Q: What are we starting from?

A: A nanobody against a DUF1828 domain-containing protein from Weeksellaceae. All structures here are modelled, and every effect on binding is a computed judgement of the interface, with nothing measured.

Target: MKNILKPFTSIGEFRLNSLISDYSNIFNLIEDEYDNITNWTTYYVEGQDIILFVENKFIVSIKCKELCIYNNINLIKSSTDIFKTMNLNVQFDEEVYIDDFEIQKVYNVDSLGLQCWTNVNNIIVSIII

Starting nanobody: QVQLVESGGGLVQPGGSLRLSCAASGIDIEVASVGWYRQAPGKQRELVARSRSSGRTEYADSVKGRFTISRDNDKSTVYLQMNSLKPEDTAVYYCNIRLYHSGGHVIRRSWGQGTQVTVSS

A model of the two together, with the target as the first chain:
């Protein structure tokens, strides 16, 4: 599966604003617990680098952690400076502490509808739409 | 569904004051990070003020000492008190709410439609 990013639309075969049930006959979906802060339910796609966030049966956000291709470039493991080479604005949002020892940074690329999580050195570890 | 509705914008003379309100529904703002952003014509949207769920606040350097963000969790409302307004404060002001999905490591962001603030003599 190629995780091609189409801004505001999809990553790979998974489309924003589509019904989660559209995928249940094609993919093995693993439902995780409901999050009462965001009101989202998480689905993992077994054997794929895709995490789906669902509200009211609709996919509202899609995350990938290993491969996310935009303009023939894998954004994962790239520096956030890659967006400057594309003449795109990147806005720092906040630092998030994950577990006892890991800090990740969150950036927004609003012109592409992206949320990027990075390590402390600004290397992208996940992409979310 | 989360909905955010801004109000309180308008035309004001330099040195004047405005208070913006953002009514939120479909969400508990107590657990959210809430904020105000603005966008002037031809410019990128920029952070003006943020109130985190922890109680911490932050402000853009250009508004420190003049603007105050506050919230009333019982009324599900976020406020921006803007004093000593300057022509460069002219912009559309947007309410923003951010919710952290810790299990999935994603931030849900929601925006209002915006309210116009014009500072002109």
């Amino acid at each position: 599966m190629k995780n091609i990013l189409k801004p505001f639309t999809s990553i790979g075969e998974f489309r924003l604003n589509s019904l989660i049930s559209d995928y249940s006959n094609i993919f093995n979906l693993i439902e995780d617990e409901y999050d009462n802060i965001t009101n989202w339910t998480t689905y993992y796609v077994e054997g794929q680098d895709i995490i789906l966030f669902v509200e009211n049966k609709f996919i509202v956000s899609i995350k990938c952690k290993e491969l996310c291709i935009y303009n023939n470039i894998n954004l994962i493991k790239s520096s956030t400076d890659i967006f400057k080479t594309m003449n795109l604005n990147v806005q720092f949002d906040e630092e998030v502490y994950i577990d006892d020892f890991e800090i990740q940074k969150v950036y927004n690329v609003d012109s592409l509808g992206l949320q990027c999580w990075t390590n402390v050195n600004n290397i992208i570890v996940s992409i979310i739409i | 569904q989360v909905q955010l509705v801004e109000s309180g914008g308008g035309l004001v003379q330099p040195g004047g004051s405005l208070r913006l309100s953002c009514a939120a529904s479909g969400i508990d703002i107590e657990v959210a990070s809430v904020g105000w952003y603005r966008q002037a014509p031809g410019k990128q949207r920029e952070l003006v003020a943020r109130s985190r769920s922890s109680g911490r606040t932050e402000y853009a350097d250009s508004v420190k000492g003049r603007f105050t963000i506050s919230r009333d969790n019982d009324k599900s409302t976020v406020y921006l008190q803007m004093n000593s307004l300057k022509p460069e404060d002219t912009a559309v002001y947007y309410c923003n709410i951010r919710l952290y999905h810790s299990g999935g490591h994603v931030i849900r962001r929601s925006w209002g439609q915006g309210t116009q603030v014009t500072v002109s003599s």

Q: How does it sit?

A: Numbering sequentially along each chain, the binder's CDR3, from Arg98 to Arg109, lies across the target's strands, touching Trp40, Phe53 and Trp117. Binder arginines pair with the target's Glu55, Asp93, Glu94 and Asp110.

Q: What does R98K+G103N do? The binder's Arg98 forms salt bridges with the target's Asp93 and Glu94, while Gly103 has no steady contact.

A: Predicted affinity increases, and this becomes the parent sequence. Lys98 keeps the salt bridges, Asn103 grazes the target's Phe53, and the binder's Ser102 gains a backbone hydrogen bond to target Asp35. Neither substitution can be credited separately.

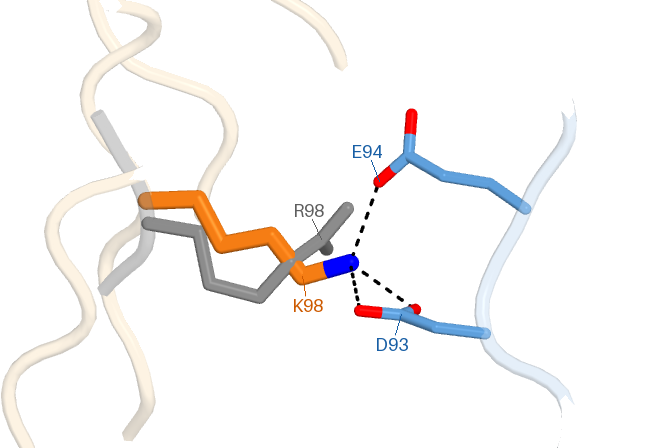
R98K beside the target's Asp93 and Glu94, with the old side chain gray, the new one orange and target residues blue. Only one of the repeated predictions is pictured each time, with dashes for its possible hydrogen bonds; the text counts only contacts that most of the models share.

Q: And I107F? The binder's Ile107 rests against the target's Val106 and Trp117, with a backbone hydrogen bond to Gln115.

A: It scores about level with the parent sequence and is not kept. The ring adds packing against the target's Gln115 but the hydrogen bond goes, perhaps an even trade.

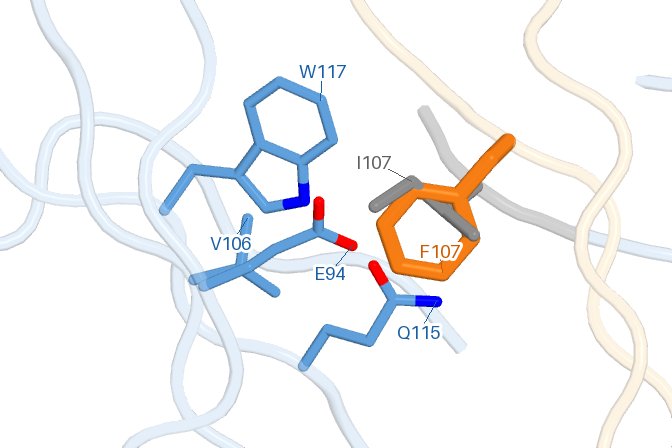
I107F with the target's Val106, Gln115 and Trp117.

Q: The binder's His101 touches the target's Asp35, Thr38 and Phe53 and hydrogen-bonds to Thr42. What about H101T?

A: That is expected to reduce affinity sharply. Threonine only brushes the target's Asp35 and Thr38, and is probably too short to fill the ring's place.

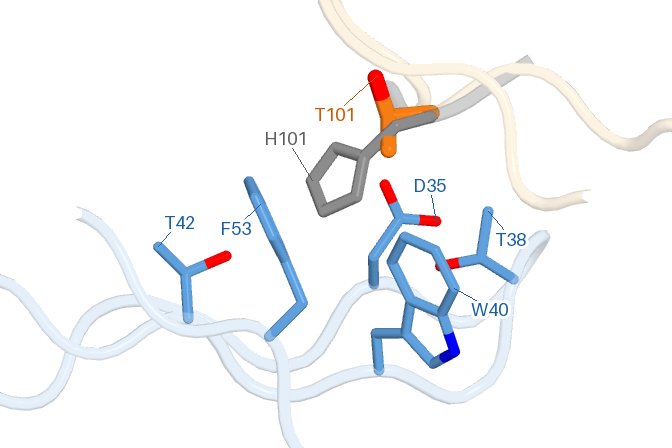
H101T with the target's Asp35, Thr38, Thr42 and Phe53.

Q: How does K98F+V106I fare? The binder's Lys98 pairs with the target's Asp93 and Glu94, and its Val106 sits against Trp40, Phe53 and Ile128.

A: It scores far below the parent sequence, and no reliable binding arrangement emerges. Phenylalanine cannot form the salt bridges, and isoleucine may crowd a snug site; either could be responsible.

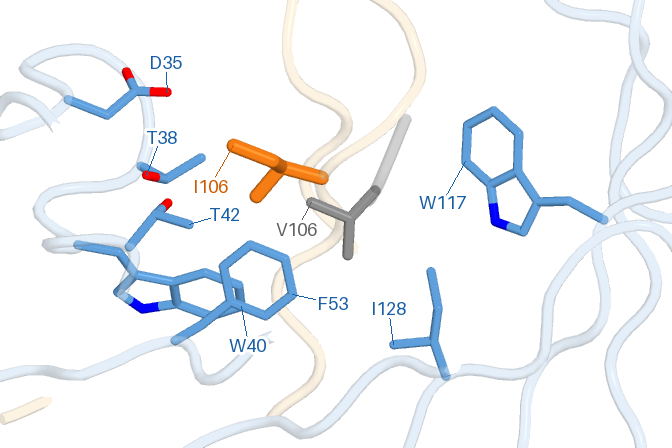
V106I among the target's Trp40, Phe53 and Ile128.

Q: What about Y100R+S102G+R108L? The binder's Tyr100 and Ser102 hydrogen-bond to the target's Glu94 and Asp35, respectively. Its Arg108 touches target Thr38 and Trp40, bonds to the Thr38 backbone and forms a salt bridge with Glu55.

A: Predicted affinity falls steeply, leaving the nanobody's placement uncertain. An aromatic ring, a serine hydroxyl and the charge facing target Glu55 all go together, so the cause is unresolved.

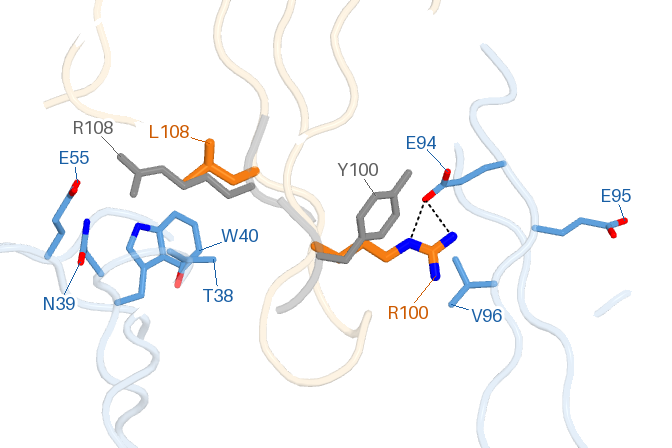
Y100R and R108L with the target's Trp40, Glu55 and Glu94.

Q: And R52Q+R108E? The binder's Arg52, in CDR2, pairs with the target's Glu94, as Arg108 does with Glu55.

A: This is expected to hurt badly, and the model settles on no trustworthy complex. Both positions lose their positive charge, and Glu108 would plausibly repel the target's Glu55.

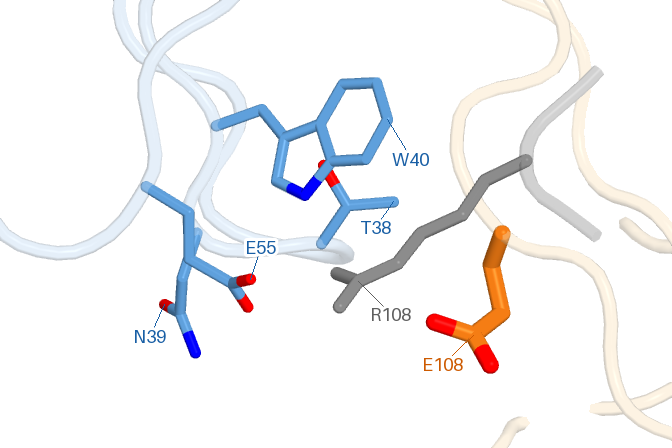
R108E near the target's Thr38, Trp40 and Glu55.

Q: What happens with G104V+R108M? The binder's Gly104 skims the target's Val96, Ile98 and Trp117, while Arg108 engages Thr38, Trp40 and Glu55.

A: The variant scores below the parent sequence. Val104 reaches the target's Phe53 and makes a backbone hydrogen bond to Lys63. Met108 still lies against target Trp40 but loses arginine's polar contacts, which may outweigh those gains.

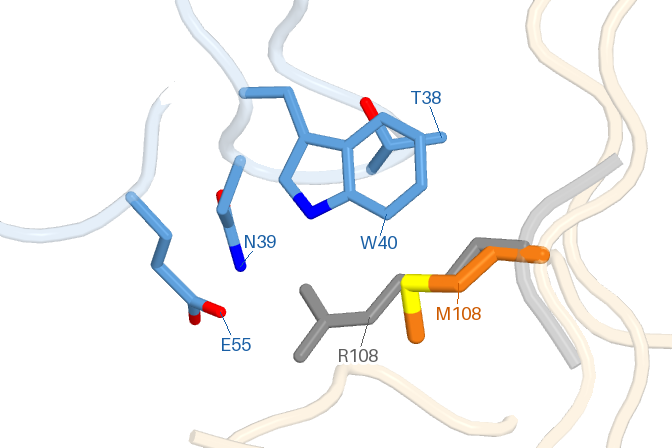
R108M beside the target's Thr38, Trp40 and Glu55.

Q: What does I107M do, given that the binder's Ile107 touches the target's Val106 and Trp117 and bonds to Gln115?

A: Predicted affinity decreases. Methionine keeps the packing but loses the backbone hydrogen bond. Phenylalanine lost it too without an overall penalty, so perhaps the flexible chain offers less in compensation.

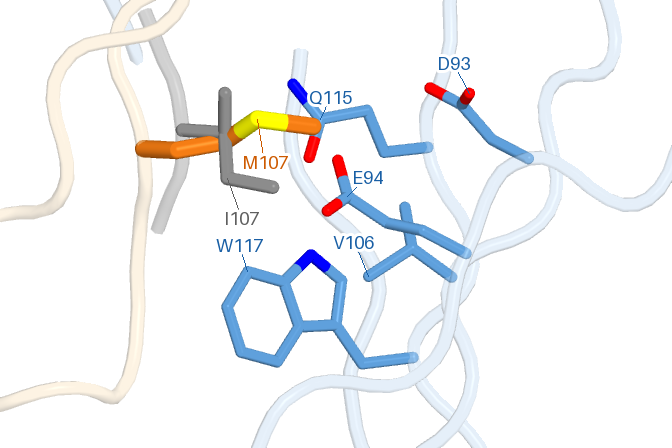
I107M with the target's Val106, Gln115 and Trp117.

Q: The binder's Leu99 leans on the target's Ile37 and Thr38. How does L99E do?

A: It is expected to reduce affinity greatly. Glutamate hardly reaches either residue, and its negative charge is probably unwelcome on this acidic surface.

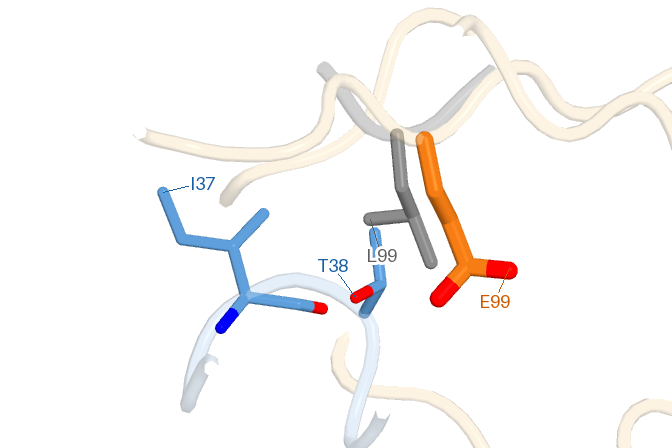
L99E beside the target's Ile37 and Thr38.

Q: And L99Q, replacing the same leucine against the target's Ile37 and Thr38?

A: This is expected to enhance affinity and becomes the parent sequence. Gln99 keeps contact with the target's Thr38 and hydrogen-bonds to the Ile37 backbone. Glutamine resembles glutamate in shape but is neutral and can donate a hydrogen bond, which likely explains the difference.

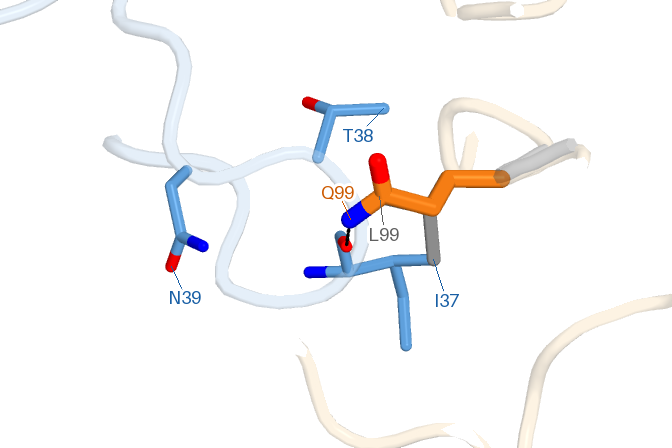
L99Q with the target's Ile37, Thr38 and Asn39.

Q: What about R108Q alone? The binder's Arg108 still meets the target's Thr38 backbone, Trp40 and Glu55.

A: Predicted affinity drops heavily, with no dependable placement. This variant isolates position 108, and suggests that a shorter, neutral polar group cannot replace arginine's reach and charge.

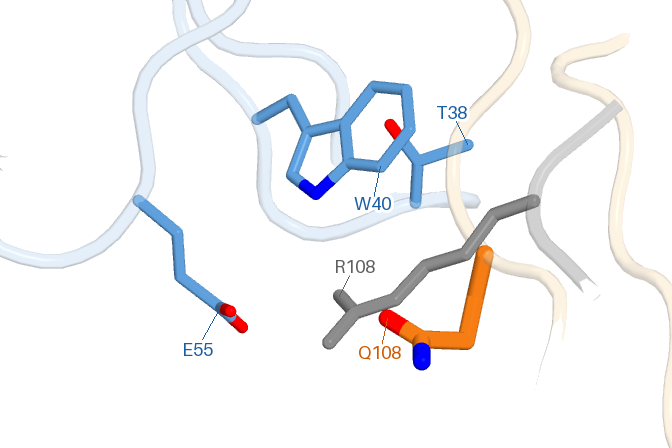
R108Q overlaid on the parent's pose, near the target's Thr38, Trp40 and Glu55.

Q: And R108G+R109F? Besides the binder's Arg108 and its link to target Glu55, this changes Arg109, which touches the target's Asn108 and pairs with Asp110.

A: It scores far below the parent sequence and yields no convincing complex. Neither new residue can form a salt bridge. Losing Arg108 might suffice, so Arg109's own importance stays unclear.

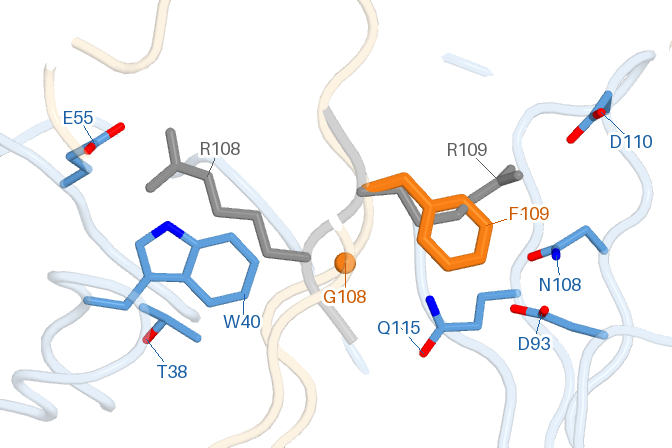
R108G+R109F overlaid on the parent's pose, with the target's Trp40, Glu55 and Asp110.

Q: How about R50Q+R108L+R109K? These binder arginines pair with the target's Asp93, Glu55 and Asp110, respectively.

A: A large loss of affinity is predicted, and the docking is again uncertain. Lys109 retains a positive charge, but positions 50 and 108 lose theirs, probably weakening the attraction to the target's acidic side chains.

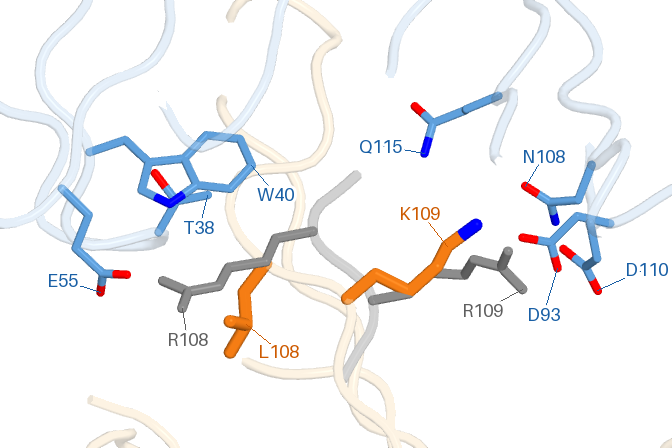
R108L and R109K overlaid on the parent's pose, with the target's Trp40, Glu55 and Asp110.

Q: What does S54D+G104K+I107F do? The binder's Ser54 has no steady contact, Gly104 makes a backbone hydrogen bond to target Lys63, and Ile107 meets the target's Val106, Gln115 and Trp117.

A: It is expected to help and becomes the parent sequence. Asp54 has no lasting contact either. Lys104 keeps the backbone bond, lies along the target's Thr42, Tyr44 and Phe53, hydrogen-bonds to Tyr44 and forms a salt bridge with Asp32. Phe107 retains the bond to target Gln115 and spreads onto Glu94 and Val96. Since I107F alone made little difference earlier, Lys104 is a plausible contributor, though it is not isolated.

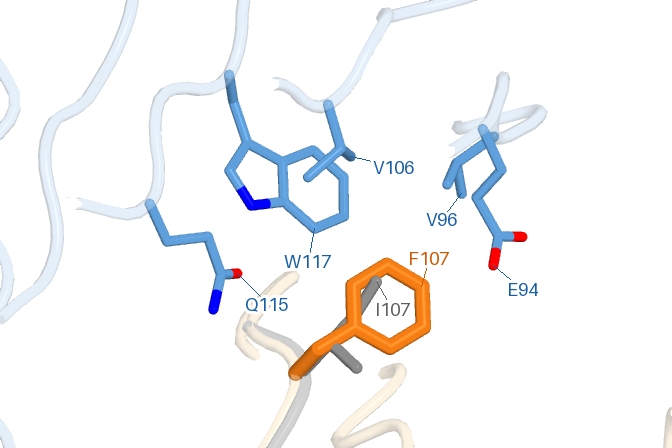
I107F with the target's Glu94, Val96, Val106, Gln115 and Trp117.

Q: And H101L+R108W? The binder's His101 touches the target's Asp35, Thr38 and Phe53, and Arg108 engages Thr38, Trp40 and Glu55.

A: Predicted affinity decreases greatly. Leu101 touches the target's Thr38 and Trp40 but leaves Asp35 and Phe53. Trp108 keeps the bond to the target's Thr38 backbone and the Trp40 contact, without the salt bridge. Hydrophobic packing seems a poor replacement for what the pair provided.

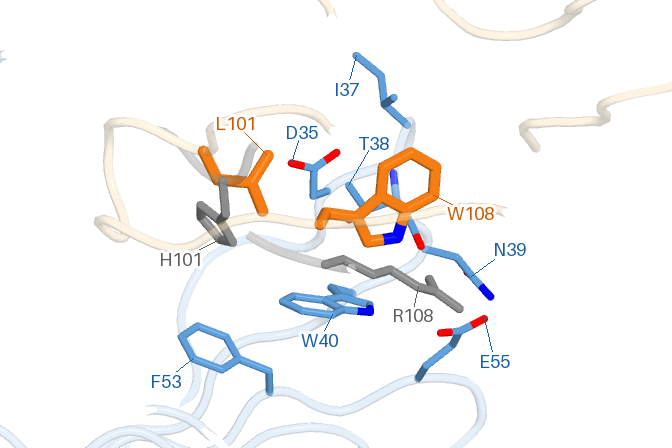
H101L+R108W with the target's Asp35, Thr38, Trp40, Phe53 and Glu55.

Q: What about K98R+K104G+F107I, restoring starting residues? The binder's Lys98 pairs with the target's Asp93 and Glu94, Lys104 reaches Asp32 and Tyr44, and Phe107 covers the patch around Val96 and Trp117.

A: That is expected to hurt considerably. Arg98 pairs only with target Asp93, Gly104 retains just its backbone bond, and Ile107 no longer reaches target Val96. The lost contacts likely matter collectively, and Asp54, still present, does not make up for them.

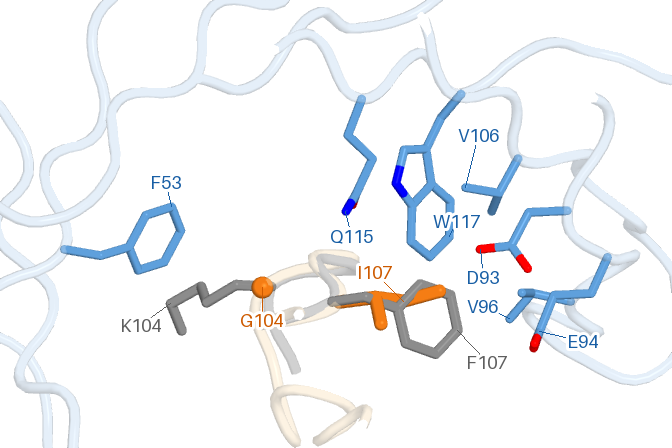
F107I and K104G with the target's Phe53, Val96, Val106 and Trp117.

Q: Which design comes out best?

A: The one carrying S54D+R98K+L99Q+G103N+G104K+I107F. It scores far above the start, with a confidently modelled interface.

Best design: QVQLVESGGGLVQPGGSLRLSCAASGIDIEVASVGWYRQAPGKQRELVARSRSDGRTEYADSVKGRFTISRDNDKSTVYLQMNSLKPEDTAVYYCNIKQYHSNKHVFRRSWGQGTQVTVSS

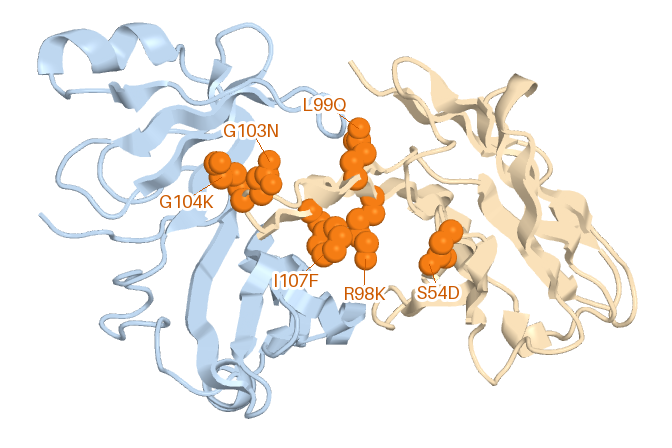
The whole final complex, with the target pale blue, the binder pale orange and side chains that differ from the start as orange spheres.

Q: What does this target want from a binder?

A: The predictions favor positive side chains facing its acidic residues, above all Arg108 against target Glu55. The binder's Arg50, Arg52 and Lys98 serve the target's Asp93 and Glu94, Lys104 serves Asp32, and Arg109 serves Asp110, though these are only changed in combinations.

They also favor histidine at binder position 101 and a neutral hydrogen-bond donor, glutamine, at 99. Hydrophobic contact comes from the binder's Val106 against target Trp40 and Phe53, and from Tyr100 and Phe107 near target Trp117, with isoleucine comparable at 107 in an earlier parent sequence. They argue against replacing Arg108, shrinking His101, or placing glutamate at 99 or methionine at 107.